# Fitting a minibinder to N-carbamoylsarcosine amidase

A proline in a surface loop is the landmark of this site on N-carbamoylsarcosine amidase from Pseudomonadota. Beside it lies a helical surface that mixes small hydrophobic side chains with charged ones. The binder is a helical miniprotein of 75 residues. Every structure and binding effect described here is predicted by computation, not measured.

Target sequence: MSDLSIYDRQEFGKPLGFGRKTALLVIDFQLGFTREDAFGGFNINDAIASTAELLVHARAAGLPIAHACFIAPDAVGGIGPFGEKIPNLLKLAADAPDTAFAPAVTPLKGEYIVRKQHASAFFGTSLSSWLRANGVDTLLVTGCTTSGCVRASVIDASAHGLRPIIVEECVGDRAEEPHRANLFDMRQKYADVMSLEAVIGQIGLAKAA

Starting binder: MEDVAGMSDEEFNEYLLELLEEVEDPRGLFEEVRDEALENGPQSIKDIADIAEDLDDDVQFQAVFVLLRRLGKRR

Backbone model:
Amino acid sequence: MSDLSIYDRQEFGKPLGFGRKTALLVIDFQLGFTREDAFGGFNINDAIASTAELLVHARAAGLPIAHACFIAPDAVGGIGPFGEKIPNLLKLAADAPDTAFAPAVTPLKGEYIVRKQHASAFFGTSLSSWLRANGVDTLLVTGCTTSGCVRASVIDASAHGLRPIIVEECVGDRAEEPHRANLFDMRQKYADVMSLEAVIGQIGLAKAA
Amino acid sequence: MEDVAGMSDEEFNEYLLELLEEVEDPRGLFEEVRDEALENGPQSIKDIADIAEDLDDDVQFQAVFVLLRRLGKRR
């Protein structure tokens, strides 16, 4: 049975395309997510490398750029059931080495840093107001994990009226099946999924114009 | 420029962390890696080197990491 067939019959998955002003969101590419003995796996390091490449083009094009990072609070019970479900997250304290951004995707001066304590980069943060201040209607989404913080952030971006575009090579997960299933589902309901090459081409055209 | 071709992802991240903290001449390192990329790299790497040439020093230094990864991909 083809899952795509039922989605087509019900007219899911229509493309959004780019709007007038694009920003780039990089989600949780922190050192702890680069290693299988911590939070990493499957394709996360490949996604970091692809995102580092995209960042060169995004910076050249002058896009607003935001970097989200998960930071466990220094308080008893600080993230509630989320921390009960995934106790390992509590190791990502503000001063832990694993909390630091991966070097290949280090935020630069003038780029926005979103410090979050939950999956969505929008929940409990100023990300939506920052995007509005920059006149953004289109959000390139990169980061990890595809099934976790990426998905939660894509859903919230959609709910805020943004046009979310997932850059396929720039999102990663610790396991292949959750990565694949969540990309499929998000493409049907919330976001476009575009190749890195297509996105680079698109943002290069905007600069030329 | 160090040979990164045999590094695991973890070793490469450690090397990049050292560069972020300790490099004395980031522009000089970019020029060295750019020259290698322009001479020996595939077109996509040449495009990155060309784009980064005209950018601020901090963006150029981040482009070094992209160029190093692509030139020294693990076998």

The binder's helices 1 and 4 meet the target loop around that proline, Pro103. Helix 3 and the following loop lie against the target's Glu53, Val56 and Ala60. Each design is compared with the baseline, the best binder so far.

## Design 1

What do D35N and Q62V do to the starting binder?

Result: They are predicted to weaken binding greatly. In helix 4, the binder's Gln62 hydrogen-bonds to the target backbone at Pro103 and Thr106, which a valine side chain cannot do. The variant has no reliable docking position. Since binder Asp35 makes no lasting target contact, losing glutamine is the likelier cause.

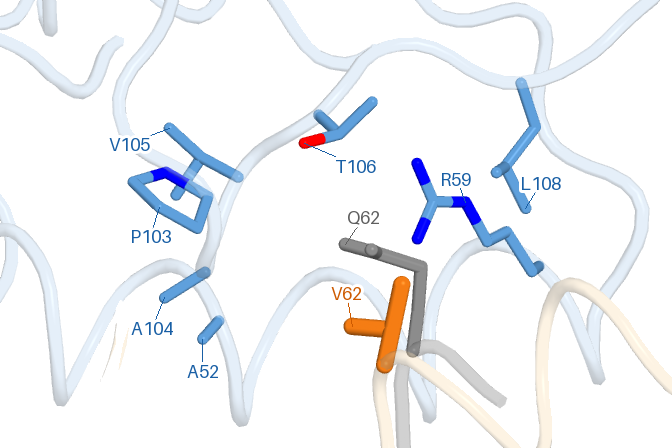
Q62V near target Pro103, Thr106 and Leu108, with the old side chain gray, the new one orange and target residues blue. Throughout, dashed lines are the polar contacts of just the one model drawn; only those that persist from model to model count as bonds in the text.

## Design 2

How does the binder respond to L20M and V59D?

Result: The pair is expected to reduce affinity. In helix 1, Met20 keeps leucine's contact with target Pro103 and adds Thr106. In helix 4, Asp59 still touches the target's Arg59 and Leu108, but brings a negative charge near its Glu111. Repulsion may outweigh any gain from methionine.

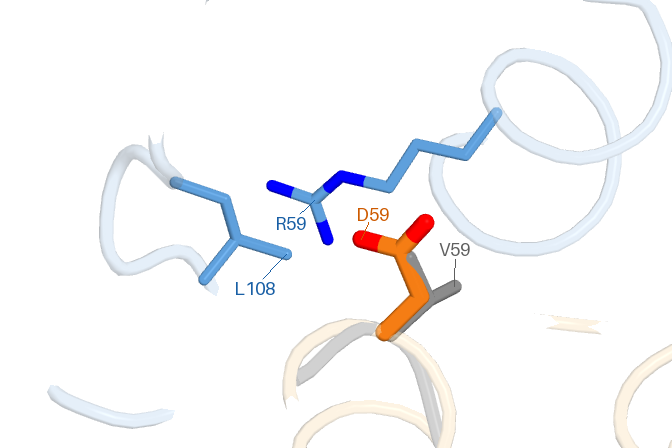
V59D beside target Arg59 and Leu108.

## Design 3

What follows from D58W and R69L, both in helix 4?

Result: Binding is predicted to weaken sharply. Binder Asp58 rests on target Leu108, while binder Arg69 grazes target Asp46 and Ala49. Neither replacement holds a steady contact, so the added hydrophobic surface apparently finds no partner.

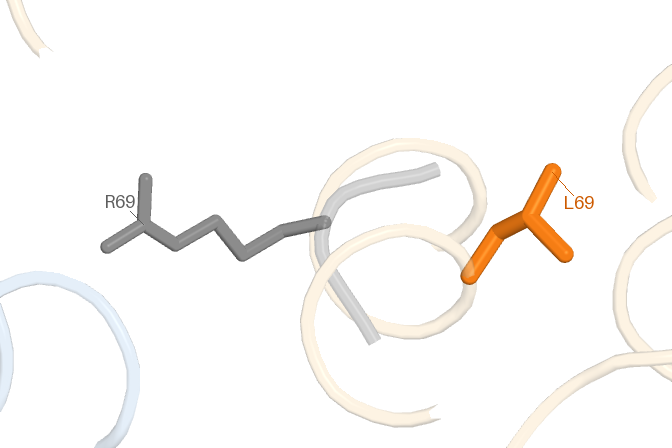
R69L, with the old binder laid onto the new pose and no target residue near enough to draw.

## Design 4

How do E10L and F65I affect binding?

Result: They are expected to reduce affinity. Leu10 in helix 1 touches target Arg35, as glutamate does. In helix 4, Phe65 spans target Pro103 and Ala104, but isoleucine reaches only Ala104, which binder Leu16 no longer touches. Aromatic rings stack well against proline, so losing the ring plausibly matters.

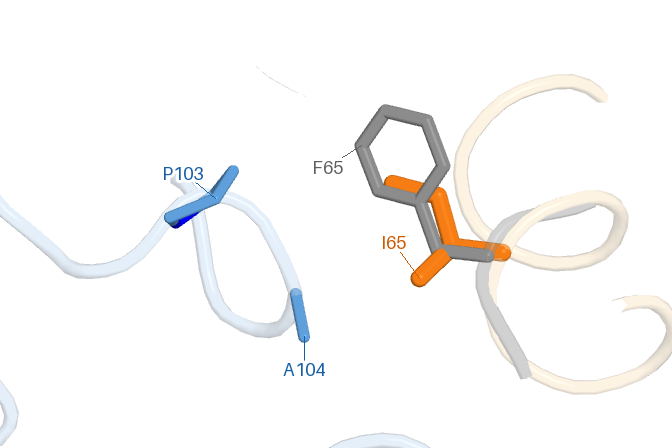
F65I beside target Pro103 and Ala104.

## Design 5

What happens when helix 1 carries D9R and N13V?

Result: A large reduction in affinity is expected. In the baseline, binder Asp9 hydrogen-bonds to target Asn45, and binder Asn13 lies against target Pro103. The variant cannot be placed with confidence. Reversing a charge and adding a branched, nonpolar side chain could each disturb this patch.

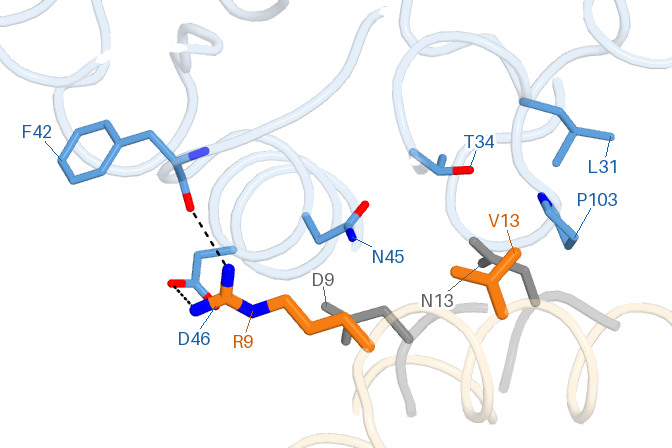
D9R and N13V with target Thr34, Asn45, Asp46 and Pro103.

## Design 6

What is the effect of N13Y with R69M?

Result: This combination is predicted to weaken binding greatly. A bulky ring replaces the small amide beside target Pro103, and the binder loses a positive charge near target Asp46. No trustworthy complex emerges, so either mutation could be responsible.

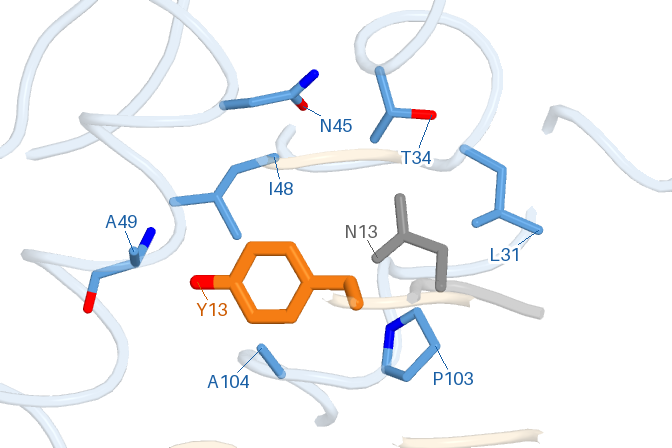
N13Y among target Thr34, Asn45 and Pro103.

## Design 7

How do I48E in helix 3 and L55F in the next loop fare?

Result: They are expected to reduce affinity steeply. Binder Ile48 sits against target Glu53 and Val56, and binder Leu55 against target Ala60. The variant's placement is uncertain, but the new glutamate may repel Glu53, and phenylalanine may crowd Ala60.

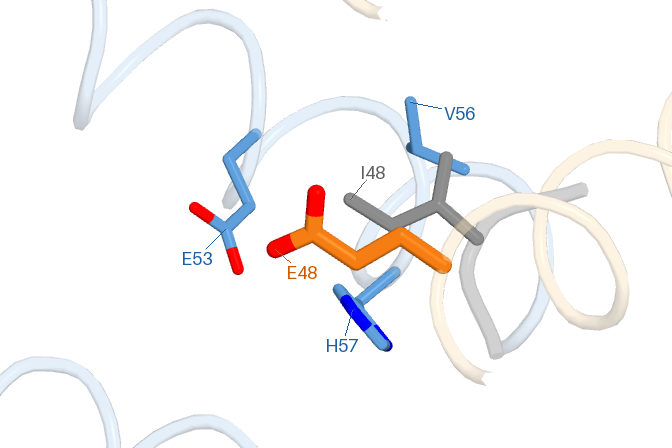
I48E, laid onto the earlier design's pose, near target Glu53, Val56 and His57.

## Design 8

What comes of pairing E10Y with L55I?

Result: Much weaker binding is predicted. Binder position 10 still touches target Arg35, and position 55 still touches target Ala60. The contacts do not explain the loss.

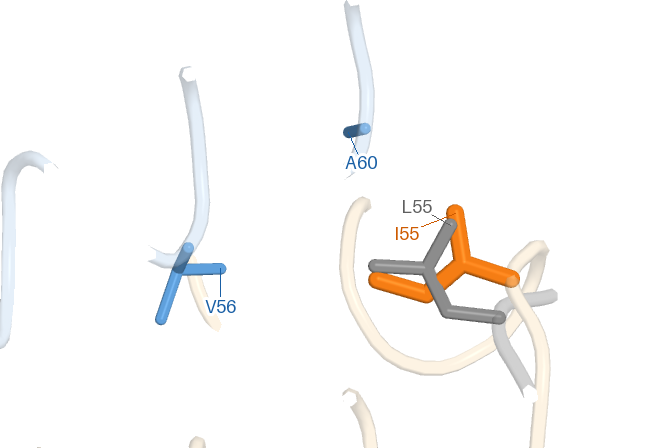
L55I beside target Val56 and Ala60.

## Design 9

What do the polar replacements L20Q and I51T do?

Result: They are predicted to strengthen binding, and both enter the baseline. Binder Gln20 keeps the contact with target Pro103 and adds a hydrogen bond to Thr106, which leucine's side chain cannot make. In helix 3, Ile51 only brushes the target, whereas the smaller threonine settles against its Val56 and His57. Binder Arg69 also comes to rest on target Ala49. Either mutation, or both, may supply the gain.

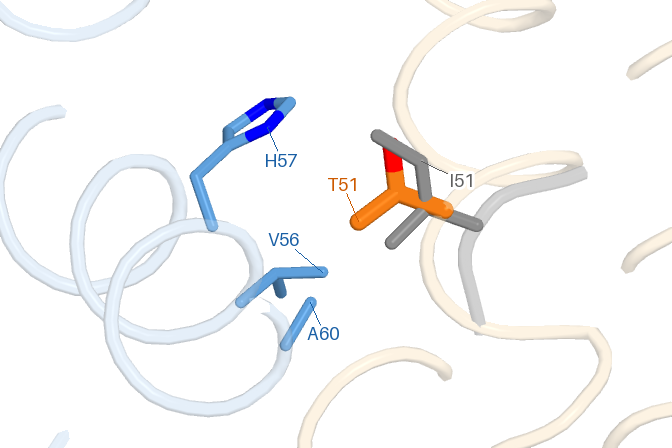
I51T with target Val56, His57 and Ala60.

## Design 10

How does the new baseline take N13Y and L16Q in helix 1?

Result: The mutations are expected to reduce affinity. Binder Tyr13 keeps target Pro103, reaches Thr34 and hydrogen-bonds to Asn45, while binder Gln16 retains leucine's contacts with target Pro103 and Ala104. However, binder Gln20 loses target Pro103 and Thr106, and binder Glu10 loses target Arg35. The local gains seem to come at a greater cost elsewhere along the helix.

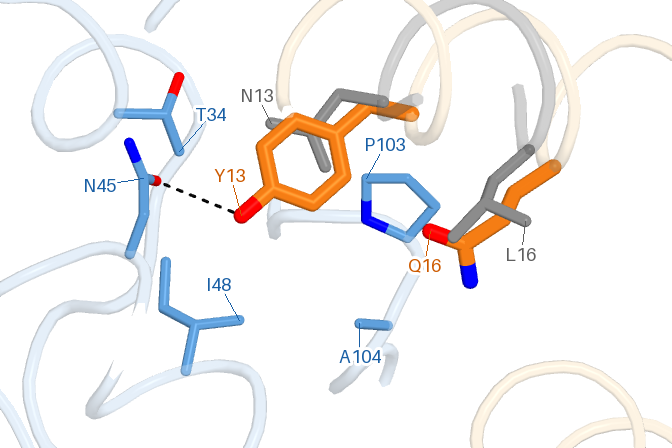
N13Y and L16Q near target Thr34, Asn45, Pro103 and Ala104.

## Design 11

What happens with F65L and R74Y in helix 4?

Result: Binding is predicted to weaken. Binder Leu65 only skims target Pro103 and Ala104, and binder Leu16 again loses Ala104. Position 74 has no lasting target contact with either side chain. Together with design 4, this suggests that smaller aliphatic residues cannot replace the ring of Phe65.

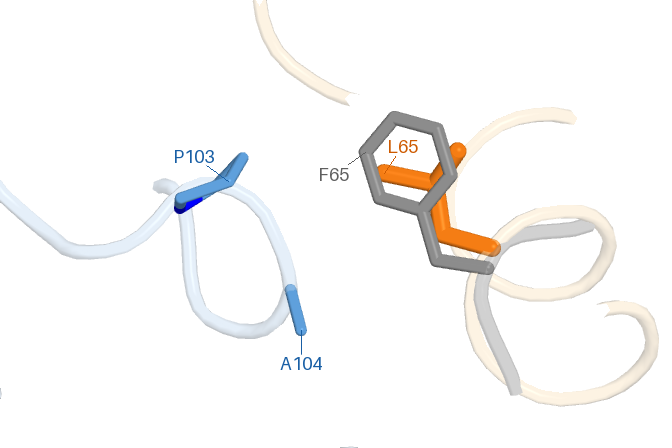
F65L beside target Pro103 and Ala104.

## Design 12

What is the effect of D58N and R70K in helix 4?

Result: Predicted affinity is essentially unchanged, and the baseline stays. Binder Asn58 keeps the contact with target Leu108, and binder Lys70 preserves the salt bridge to target Glu53. Position 58 appears not to need its charge, while either positive residue seems to serve at 70.

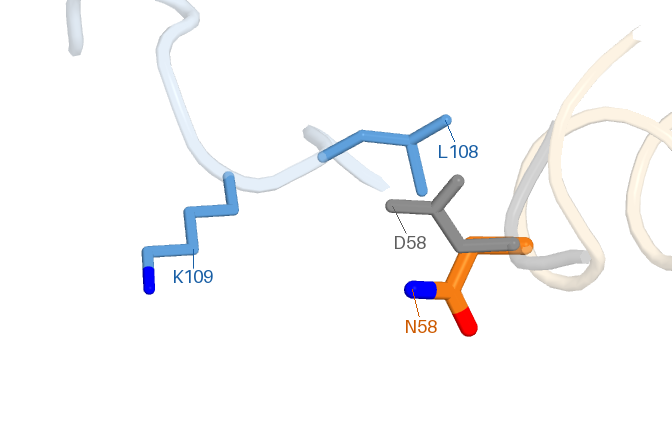
D58N near target Leu108 and Lys109.

## Design 13

How do D47L and R69V compare with the baseline?

Result: They are expected to reduce affinity. In helix 3, Leu47 makes fuller contact with target His57 than aspartate does. But in this baseline, binder Arg69 forms a salt bridge with target Asp46 and lies against Ala49, and short, neutral valine does neither. That loss probably outweighs the added contact.

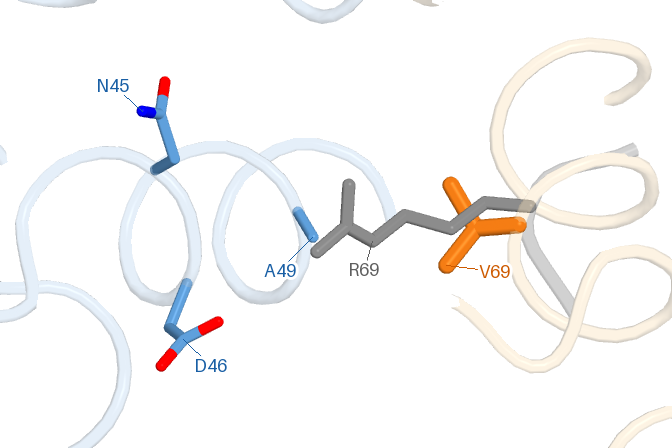
R69V with target Asn45, Asp46 and Ala49.

## Design 14

What do Q62D and R69H do together?

Result: They are predicted to weaken binding severely. Binder Asp62 gains a salt bridge with target Arg59, but gives up glutamine's backbone hydrogen bonds and its packing against target Thr106 and Leu108. Binder His69 keeps target Ala49 without the bridge to Asp46. The new charge pair apparently cannot repay these losses.

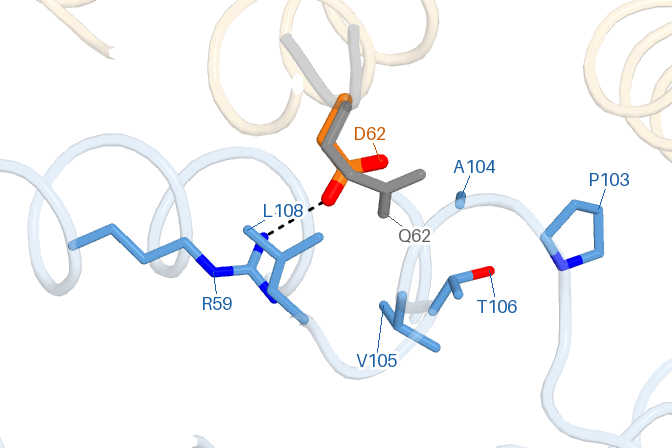
Q62D among target Arg59, Pro103, Thr106 and Leu108.

## Design 15

What follows from L16F in helix 1 and A52M in helix 3?

Result: Affinity is expected to fall sharply. Binder Leu16 lies against target Pro103 and Ala104, and binder Ala52 just reaches target Val56. Both replacements are larger and may crowd the interface, although there is no dependable model of this complex to confirm it.

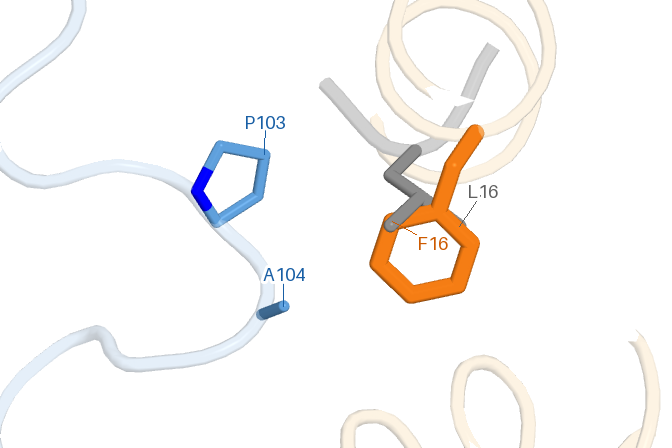
L16F beside target Pro103 and Ala104.

## Design 16

How does the binder fare with T51I and Q62P?

Result: The pair is predicted to weaken binding greatly. Restoring binder Ile51 keeps target His57 but loses Val56. Binder Pro62 touches only target Leu108, without glutamine's hydrogen bonds. Binder Gln20 and Asp58 also lose their packing against target Pro103 and Leu108, respectively. Proline may distort helix 4 as well as removing an anchor.

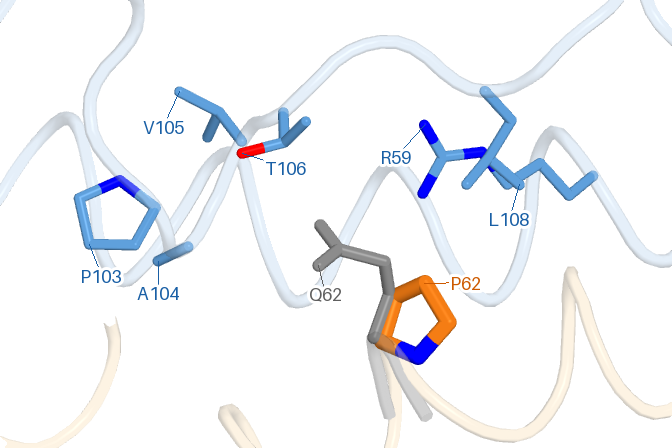
Q62P among target Arg59, Pro103, Thr106 and Leu108.

## Design 17

What is the effect of I48V with L55M?

Result: They are expected to enhance affinity, and both are carried forward. Binder Val48 keeps the contacts with target Glu53 and Val56. Binder Met55 keeps target Ala60 and also reaches Arg59, although binder Val59 loses target Leu108. Methionine's flexible reach may explain the gain, but neither mutation is tested alone.

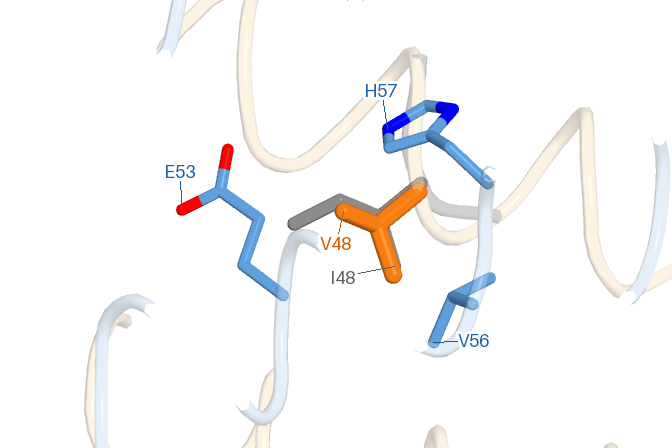
I48V beside target Glu53, Val56 and His57.

## What this target wants from a binder

Design 17 is the best overall. It carries L20Q, I48V, I51T and L55M, has a confidently modelled interface, and is predicted to bind more strongly than the starting binder.

Final binder: MEDVAGMSDEEFNEYLLELQEEVEDPRGLFEEVRDEALENGPQSIKDVADTAEDMDDDVQFQAVFVLLRRLGKRR

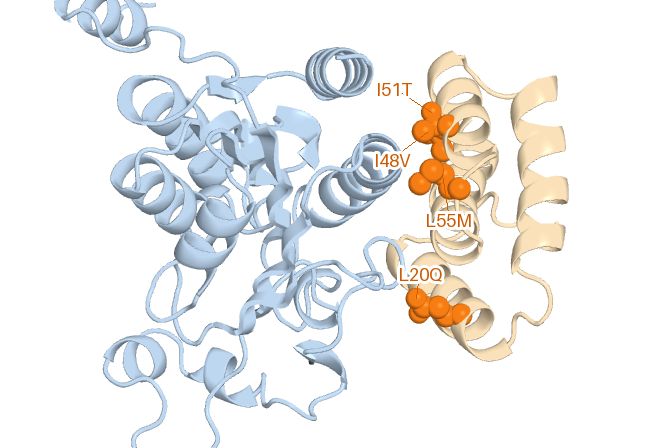
The final complex, with the target pale blue, the binder pale orange and side chains that differ from the start as orange spheres.

The predictions favor a binder that surrounds the target's Pro103 loop with both packing and hydrogen bonds. Binder Phe65, Leu16 and Leu17 cover the proline, Gln62 bonds to the loop's backbone, and Gln20 bonds to target Thr106.

Along the target's helical surface, they favor compact side chains at binder positions 48 and 51 and a flexible hydrophobic one at 55. Positive residues at binder positions 69 and 70 pair with target Asp46 and Glu53, with lysine apparently acceptable at 70.

Because the mutations come in pairs, these preferences are inferences. The predictions argue against replacing binder Gln62, removing the ring at 65 or the arginine at 69, placing acids at 48 or 59 near target glutamates, and adding bulky rings at 13, 16, 55 or 58.